# A minibinder against nitrate reductase, side chain by side chain

Our starting design is an 89-residue minibinder, one strand followed by helices, set against a sequence from a Hyphomicrobiales nitrate reductase that may be a single domain of the enzyme.

Here is the target: MGLLGAFRRRPPADAAARARVAETARRLGGFGPDVTLTVNEIVCADPACPGTETVILIMSPGARSRACKVAKPLDAVTEEDVAAALEG

And here is the starting design: SPMVQSYEFTPEEWRRILRLFRKAYEEVLRERGLDEDMSEDDFVEVLRLSLERMMRRNPHLSDGAIYLVKVVAAEGINDREFLRRQLSQ

A model of the two together, with the target as the first chain:
């Protein structure tokens, strides 16, 4: 089953896209340098979605942490998508 | 399913959820005779088995809690030290 296929190694080619999305999230959310942001592309949680989705993990020391889902492949994520995910 | 969705966790919720995953993770490592030097292929398989075990043993976990663990594990594939830090909370 490919459900847990999200546990595969990230391809090197997506590093720039991950950095772009992380930088966008940090800027739009006003997160300081002590907040850890990670960006990963994983298999969609919805079984009706045959592809991948992008998750932004926001870890704020001593405060609430967040996992923000964008139902798009990493290279398709826009600034508007990030803004919407942060507000949700 | 919404195009965007967000899950939030207090530090206490975060620790509690990851502790459930840690328990399963440590059991799988022990059963397979593996340690922190394990190959990448073994590490991926351990994470998969650990997630399955955690879910099986905790059938009432929310979708958000399961998603948290999936995301932390996904980052851990490419940064084992990150996973170690999260599981040490």
């Amino acid at each position: 089953m490919g459900l847990l296929g999200a546990f595969r190694r990230r391809p090197p080619a997506d590093a720039a896209a991950r950095a772009r999305v992380a930088e966008t999230a940090r800027r739009l959310g006003g997160f300081g340098p002590d907040v850890t942001l990670t960006v990963n592309e994983i298999v969609c949680a919805d079984p009706a979605c045959p592809g991948t989705e992008t998750v932004i993990l926001i870890m704020s020391p001593g405060a609430r942490s967040r996992a923000c889902k964008v139902a798009k492949p990493l290279d398709a994520v826009t600034e508007e998508d990030v803004a919407a995910a942060l507000e949700g | 399913s919404p195009m965007v969705q967000s899950y939030e966790f207090t530090p206490e919720e975060w620790r509690r959820i990851l502790r459930l995953f840690r328990k399963a993770y440590e059991e799988v490592l022990r059963e397979r005779g593996l340690d922190e030097d394990m190959s990448e292929d073994d590490f991926v398989e351990v994470l998969r088995l650990s997630l399955e075990r955690m879910m099986r043993r905790n059938p009432h976990l929310s979708d958000g809690a399961i998603y948290l663990v999936k995301v932390v594990a996904a980052e851990g594939i490419n940064d084992r030290e990150f996973l170690r830090r999260q599981l040490s909370q």

All the structures and changes in binding we discuss are computed, not measured.

The binder's strand pairs with a target strand through backbone hydrogen bonds to the target's Ser65, Ala67, Lys69 and Ala71. Its first and third helices cover the target's sheet around Val55, Leu57 and Met59, while its second and third meet the target's N-terminal stretch around Phe7 and Arg9. Each trial edits the best design so far, the incumbent, and is compared with it.

## The strand's end and the target's N-terminal stretch

The predicted binding call for F9Y+P11Y+E40Y is a large loss. Binder position 9 keeps its backbone bond to the target's Ser65. But where the binder's Pro11 rests on the target's Gly62 and Ala63, tyrosine only grazes Ala63, and replacing the binder's Glu40 removes a salt bridge to the target's Arg9. Either could matter, and we cannot divide the blame.

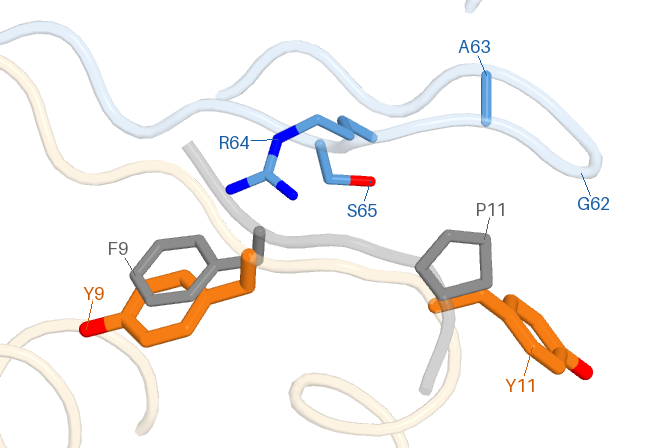
F9Y and P11Y beside target residues Gly62 to Ser65, with old side chains gray, new ones orange and the target's residues blue. Each close-up shows one of several predicted models, with close polar atoms joined by dashes; some don't hold up in repeat predictions, and the text doesn't count them.

Now look at R48E, where the prediction is essentially no effect on binding. The binder's Arg48 lies against the target's Leu4. Glutamate keeps that contact, adds the target's Gly5 and Phe7, and hydrogen-bonds to the backbone of Gly5 and Ala6. Meanwhile the binder's Glu75 loses its salt bridge to the target's Arg10, which may offset the additions. The incumbent stays.

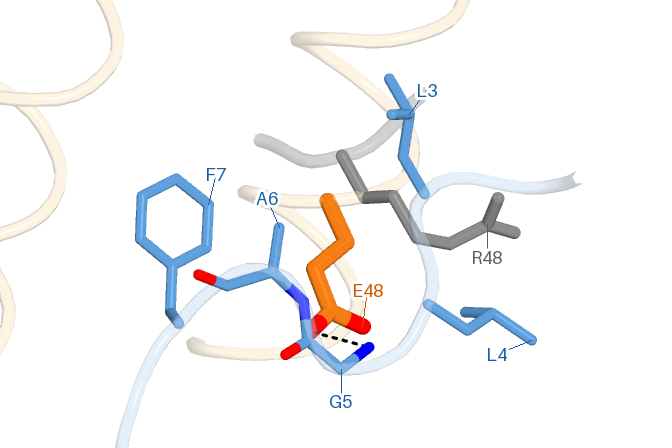
R48E beside target residues Leu3 to Phe7.

A note on R48L: it weakens predicted affinity. Leucine touches the target's Leu3 and Phe7 as well as Leu4, seemingly a good hydrophobic match. The contacts do not explain the loss, and the edit is dropped.

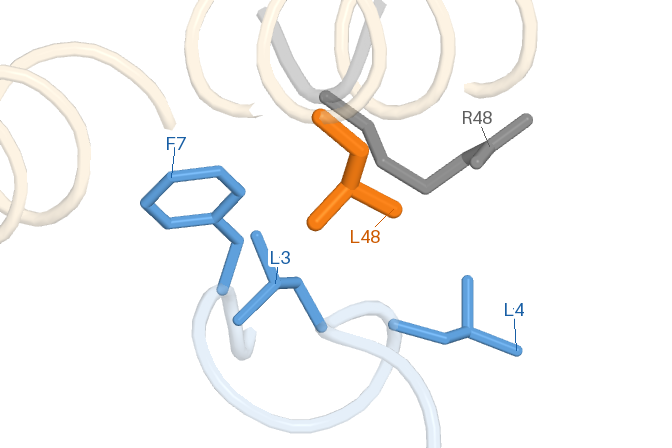
R48L with the target's Leu3, Leu4 and Phe7.

For binding to the target, R48N is predicted to be neutral. Asparagine leaves the target's Leu4 for Gly5 and Phe7 and hydrogen-bonds to the backbone of Ala6 and Phe7, a natural role for an amide beside a loop. Elsewhere, the binder's Asp41 gains a salt bridge to the target's Arg9, while the binder's Glu75 loses its own. The exchanges apparently balance, and we keep arginine.

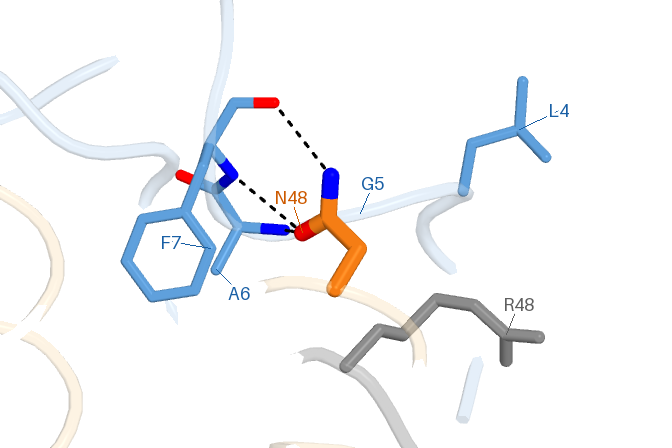
R48N beside target residues Leu4 to Phe7.

If R48P is made, the binder is expected to bind about equally well. Proline keeps the target's Leu4 and adds Phe7, with mixed gains and losses elsewhere. Proline often strains a helix, and its side chain makes no hydrogen bonds, so this tolerance suggests that position 48 needs neither charge nor polar bonding here. The starting design remains the incumbent.

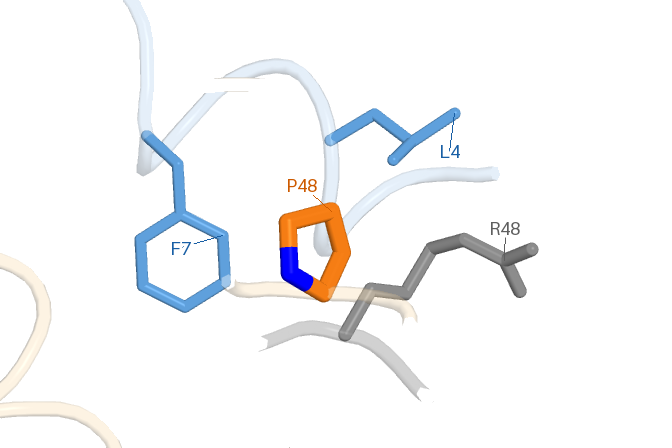
R48P with the target's Leu4 and Phe7.

## The paired strands

For V4G+S6E+Y7E, the computed call is a large loss of binding. In the incumbent, Val4 sits against the target's Val70, Ala84 and Ala85, Ser6 bonds to the target's Arg66, and Tyr7 pairs with the target's Ala67 backbone. The variant cannot be placed reliably, so its contacts are unknown. Valine and tyrosine both favor strands, and replacing them plausibly loosens the pairing, though no single edit is isolated.

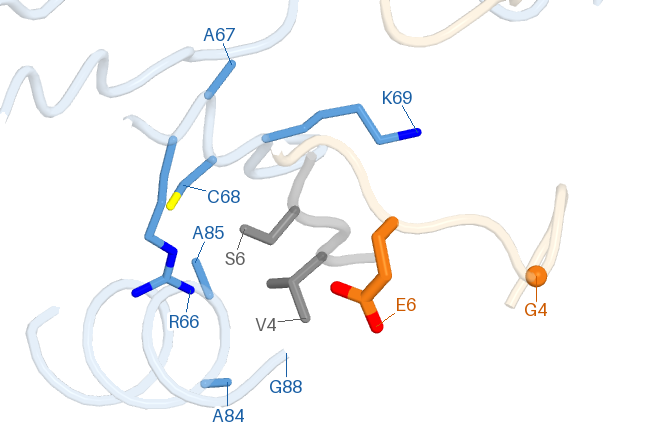
S6E and V4G, laid onto the earlier design's pose, near the target's Arg66, Lys69, Ala84 and Ala85.

## Where the second and third helices meet the target

Consider P2Y+L51W+E52Y, where the prediction is reduced binding. Binder position 2 goes from a glancing contact to none that persists. The binder's Leu51 lies on the target's Leu4 and Phe7, and its Glu52 on Leu4, but both aromatic replacements settle on the target's Leu3 instead. Bulky rings may shift this stretch of the target unfavorably. None of the edits is kept.

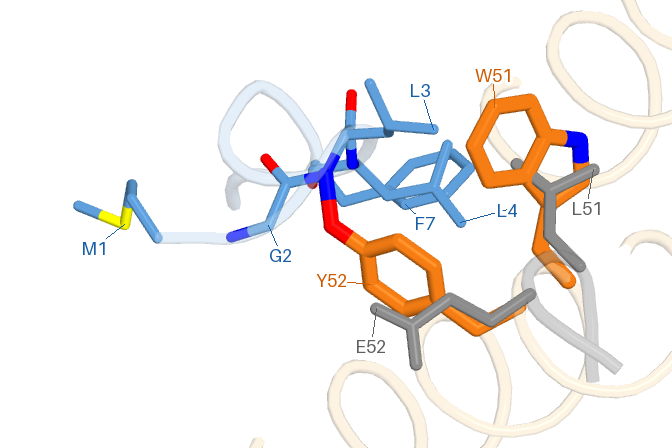
L51W and E52Y with target residues Met1 to Leu4 and Phe7.

A note on R48L+L51A+A74L: it greatly weakens predicted affinity. The binder's Leu48 again reaches the target's Leu3, Leu4 and Phe7, while its Ala51 keeps Phe7 but gives up Leu4. At binder position 74, alanine touches the target's Asn40, and leucine adds Phe7 and Ile42. R48L is already unfavorable alone, so the deeper loss suggests a further cost, perhaps a gap at 51 or crowding at 74.

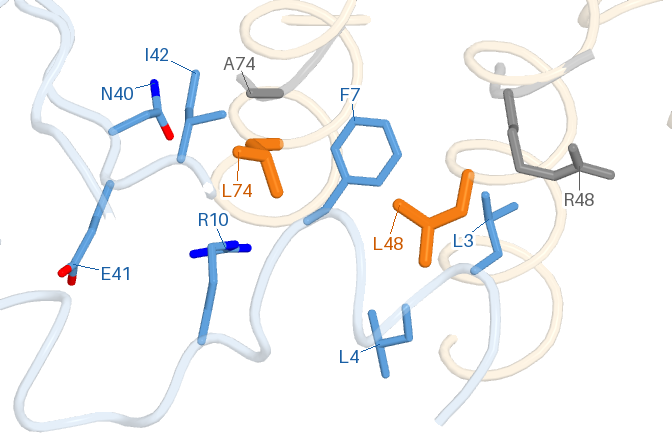
A74L and R48L with the target's Leu3, Leu4, Phe7, Asn40 and Ile42.

For modelled binding, V44I+R48N+Y67L is beneficial, and this variant becomes the incumbent. The binder's Val44 hardly reaches the target's Phe7, whereas isoleucine, one carbon larger, lies along Phe7, Arg8 and Arg9. The binder's Asn48 again bonds to that loop's backbone. At binder position 67, leucine keeps the target's Val55 and Lys69 but gives up tyrosine's contact with Ile42 and hydrogen bond to Glu53. The binder's Lys70 now touches the target's Ile42, and its Asp41 forms a salt bridge with the target's Arg9.

Since R48N alone is neutral, the gain presumably needs one or both of the other edits, possibly in concert with it. Notice that a design can lose a hydrogen bond and still rank higher.

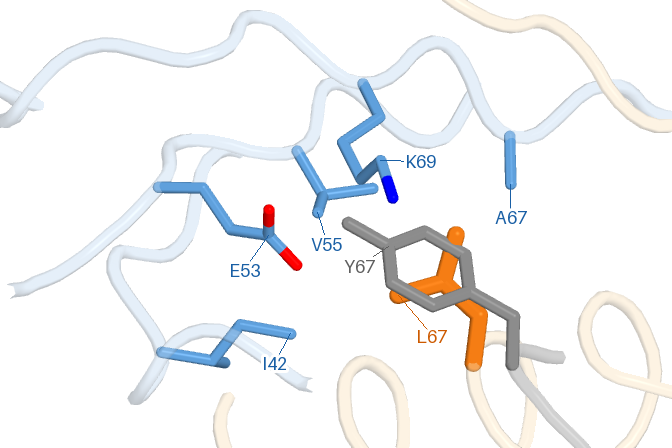
Y67L among the target's Ile42, Glu53, Val55 and Lys69.

## The face of the target's sheet

If E75W is made, the binder is predicted to bind worse. The binder's Glu75 touches the target's Thr38 and hydrogen-bonds to Asn40. Tryptophan touches both and reaches the target's Arg18, but the bond to Asn40 now involves backbone. This polar patch may suit a carboxylate better than a large ring, so glutamate stays.

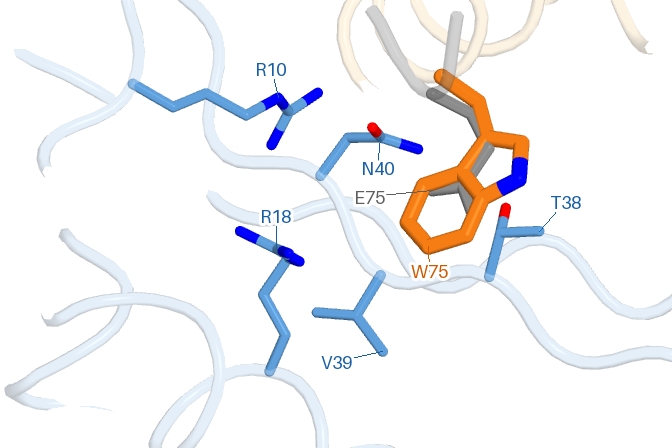
E75W with the target's Arg10, Arg18, Thr38 and Asn40.

The predicted binding call for W14M is a gain, and we carry it forward. The binder's Trp14 presses against the target's Leu57, Met59 and Ser65, while methionine only brushes the latter two. Less contact does not explain a better result. Perhaps a slimmer, flexible side chain lets its neighbors settle more comfortably, but that is conjecture.

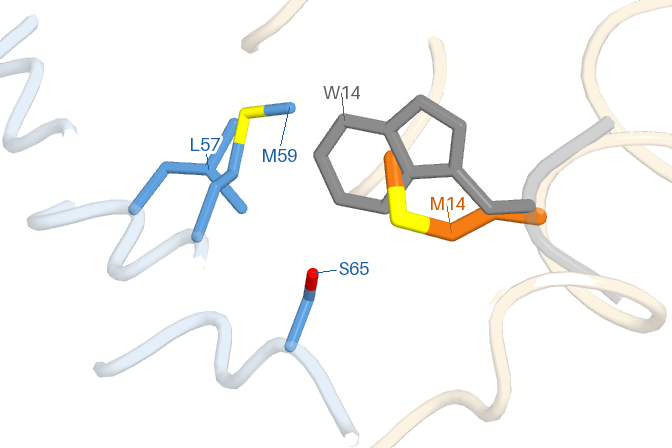
W14M with the target's Leu57, Met59 and Ser65.

Turn to F9L+L51K+F82D, where the prediction is sharply reduced binding. Binder position 9 once more keeps its backbone bond. However, the binder's Leu51 covers the target's Phe7, its Phe82 covers the target's Thr38 and Met59, and neither charged replacement holds a lasting contact. Losing that nonpolar packing is a likely cause, though the edits are not tested separately. The incumbent stands.

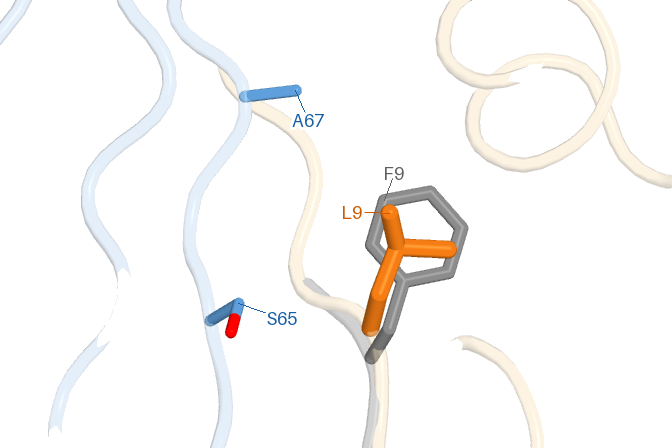
F9L with the target's Ser65 and Ala67.

## Polar contacts around the interface

A note on E40W: it leaves predicted affinity about as it is. In this incumbent, Glu40 rests against the target's Arg9, but the salt bridge comes from the binder's Asp41. That may be why a tryptophan that only skims the arginine costs so little. It is not adopted.

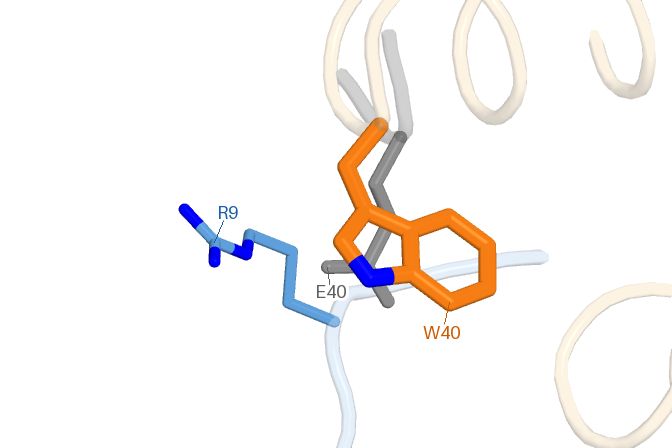
E40W beside the target's Arg9.

For computed binding, S6L+L67Y+E75Y is strongly detrimental. The binder's Tyr67 regains the target's Ile42 and the hydrogen bond to Glu53. But binder positions 6 and 75 trade their hydrogen bonds, to the target's Arg66 and Asn40 respectively, for simple packing. The result fits a preference for polar partners at those two sites, although undoing Y67L may also contribute.

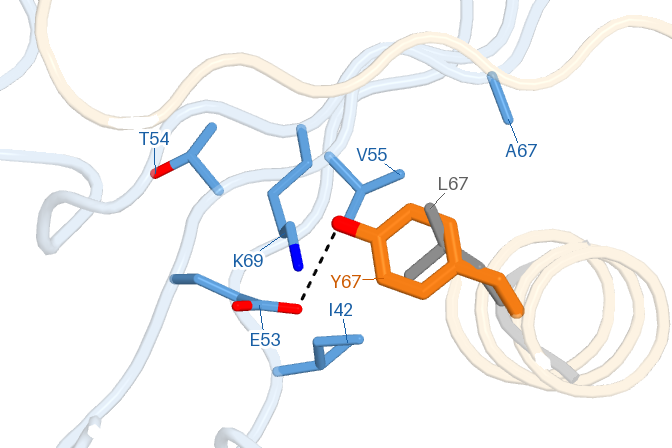
L67Y among the target's Ile42, Glu53, Val55 and Lys69.

If S1R is made, we expect the binder to bind about equally well. Neither the incumbent's serine nor the arginine holds on to the target from this tip of the chain, which probably explains the indifference. Serine stays.

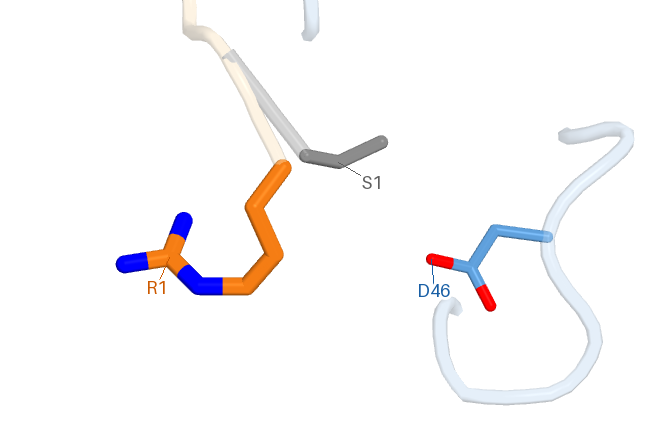
S1R with the target's Asp46.

The predicted binding call for N78Q is no real change. The binder's Asn78 touches the target's Arg18. The longer glutamine keeps that contact and also meets the target's Arg10, with a hydrogen bond. Such a bond may gain little over bonding to water, and the incumbent is retained.

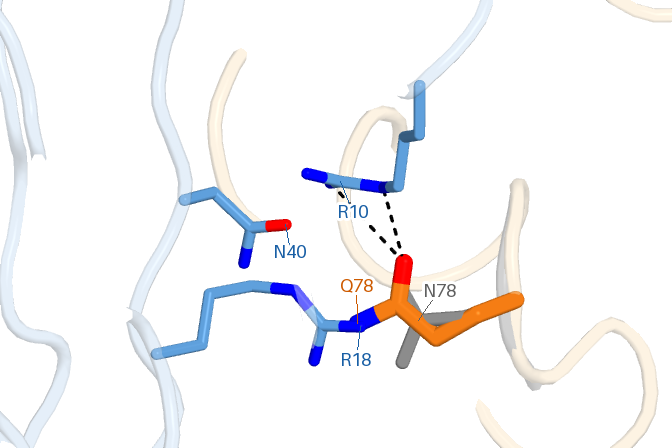
N78Q with the target's Arg10, Arg18 and Asn40.

## The whole interface

The best design of the series carries W14M+V44I+R48N+Y67L. It is predicted to bind far better than the start, and its interface is modelled with confidence.

Here is its sequence: SPMVQSYEFTPEEMRRILRLFRKAYEEVLRERGLDEDMSEDDFIEVLNLSLERMMRRNPHLSDGAILLVKVVAAEGINDREFLRRQLSQ

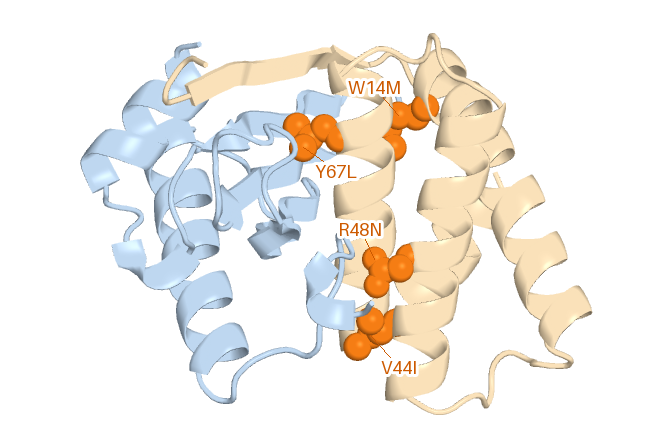
The whole final complex, with the target pale blue, the binder pale orange and the side chains that differ from the start as orange spheres.

So what does this target want? The predictions favor an intact strand pairing through binder positions 3, 5, 7 and 9, with a hydrophobic valine at 4 and a small polar serine at 6 facing the target's Arg66.

Around the target's Phe7, they favor aliphatic side chains: the binder's Ile44, Leu47 and Leu51, with small alanines at 73 and 74. The binder's Asp41 pairs with the target's Arg9, and its Asn48 bonds to the loop backbone, though arginine, glutamate and proline do about as well at 48 in the starting design.

Over the sheet, they favor methionine over tryptophan at binder position 14 and glutamate over tryptophan at 75, alongside the binder's nonpolar Leu67, Val71 and Phe82. Binder positions 1, 40 and 78 tolerate the single edits tried.

They argue against leucine at 48 and, on the less direct evidence of combined edits, against glycine at 4 with acids at 6 and 7, charges at 51 and 82, and added bulk at 11, 51 and 74. Throughout, the predictions favor side chains sized and matched to their site, and a larger one that touches more of the target is often no better.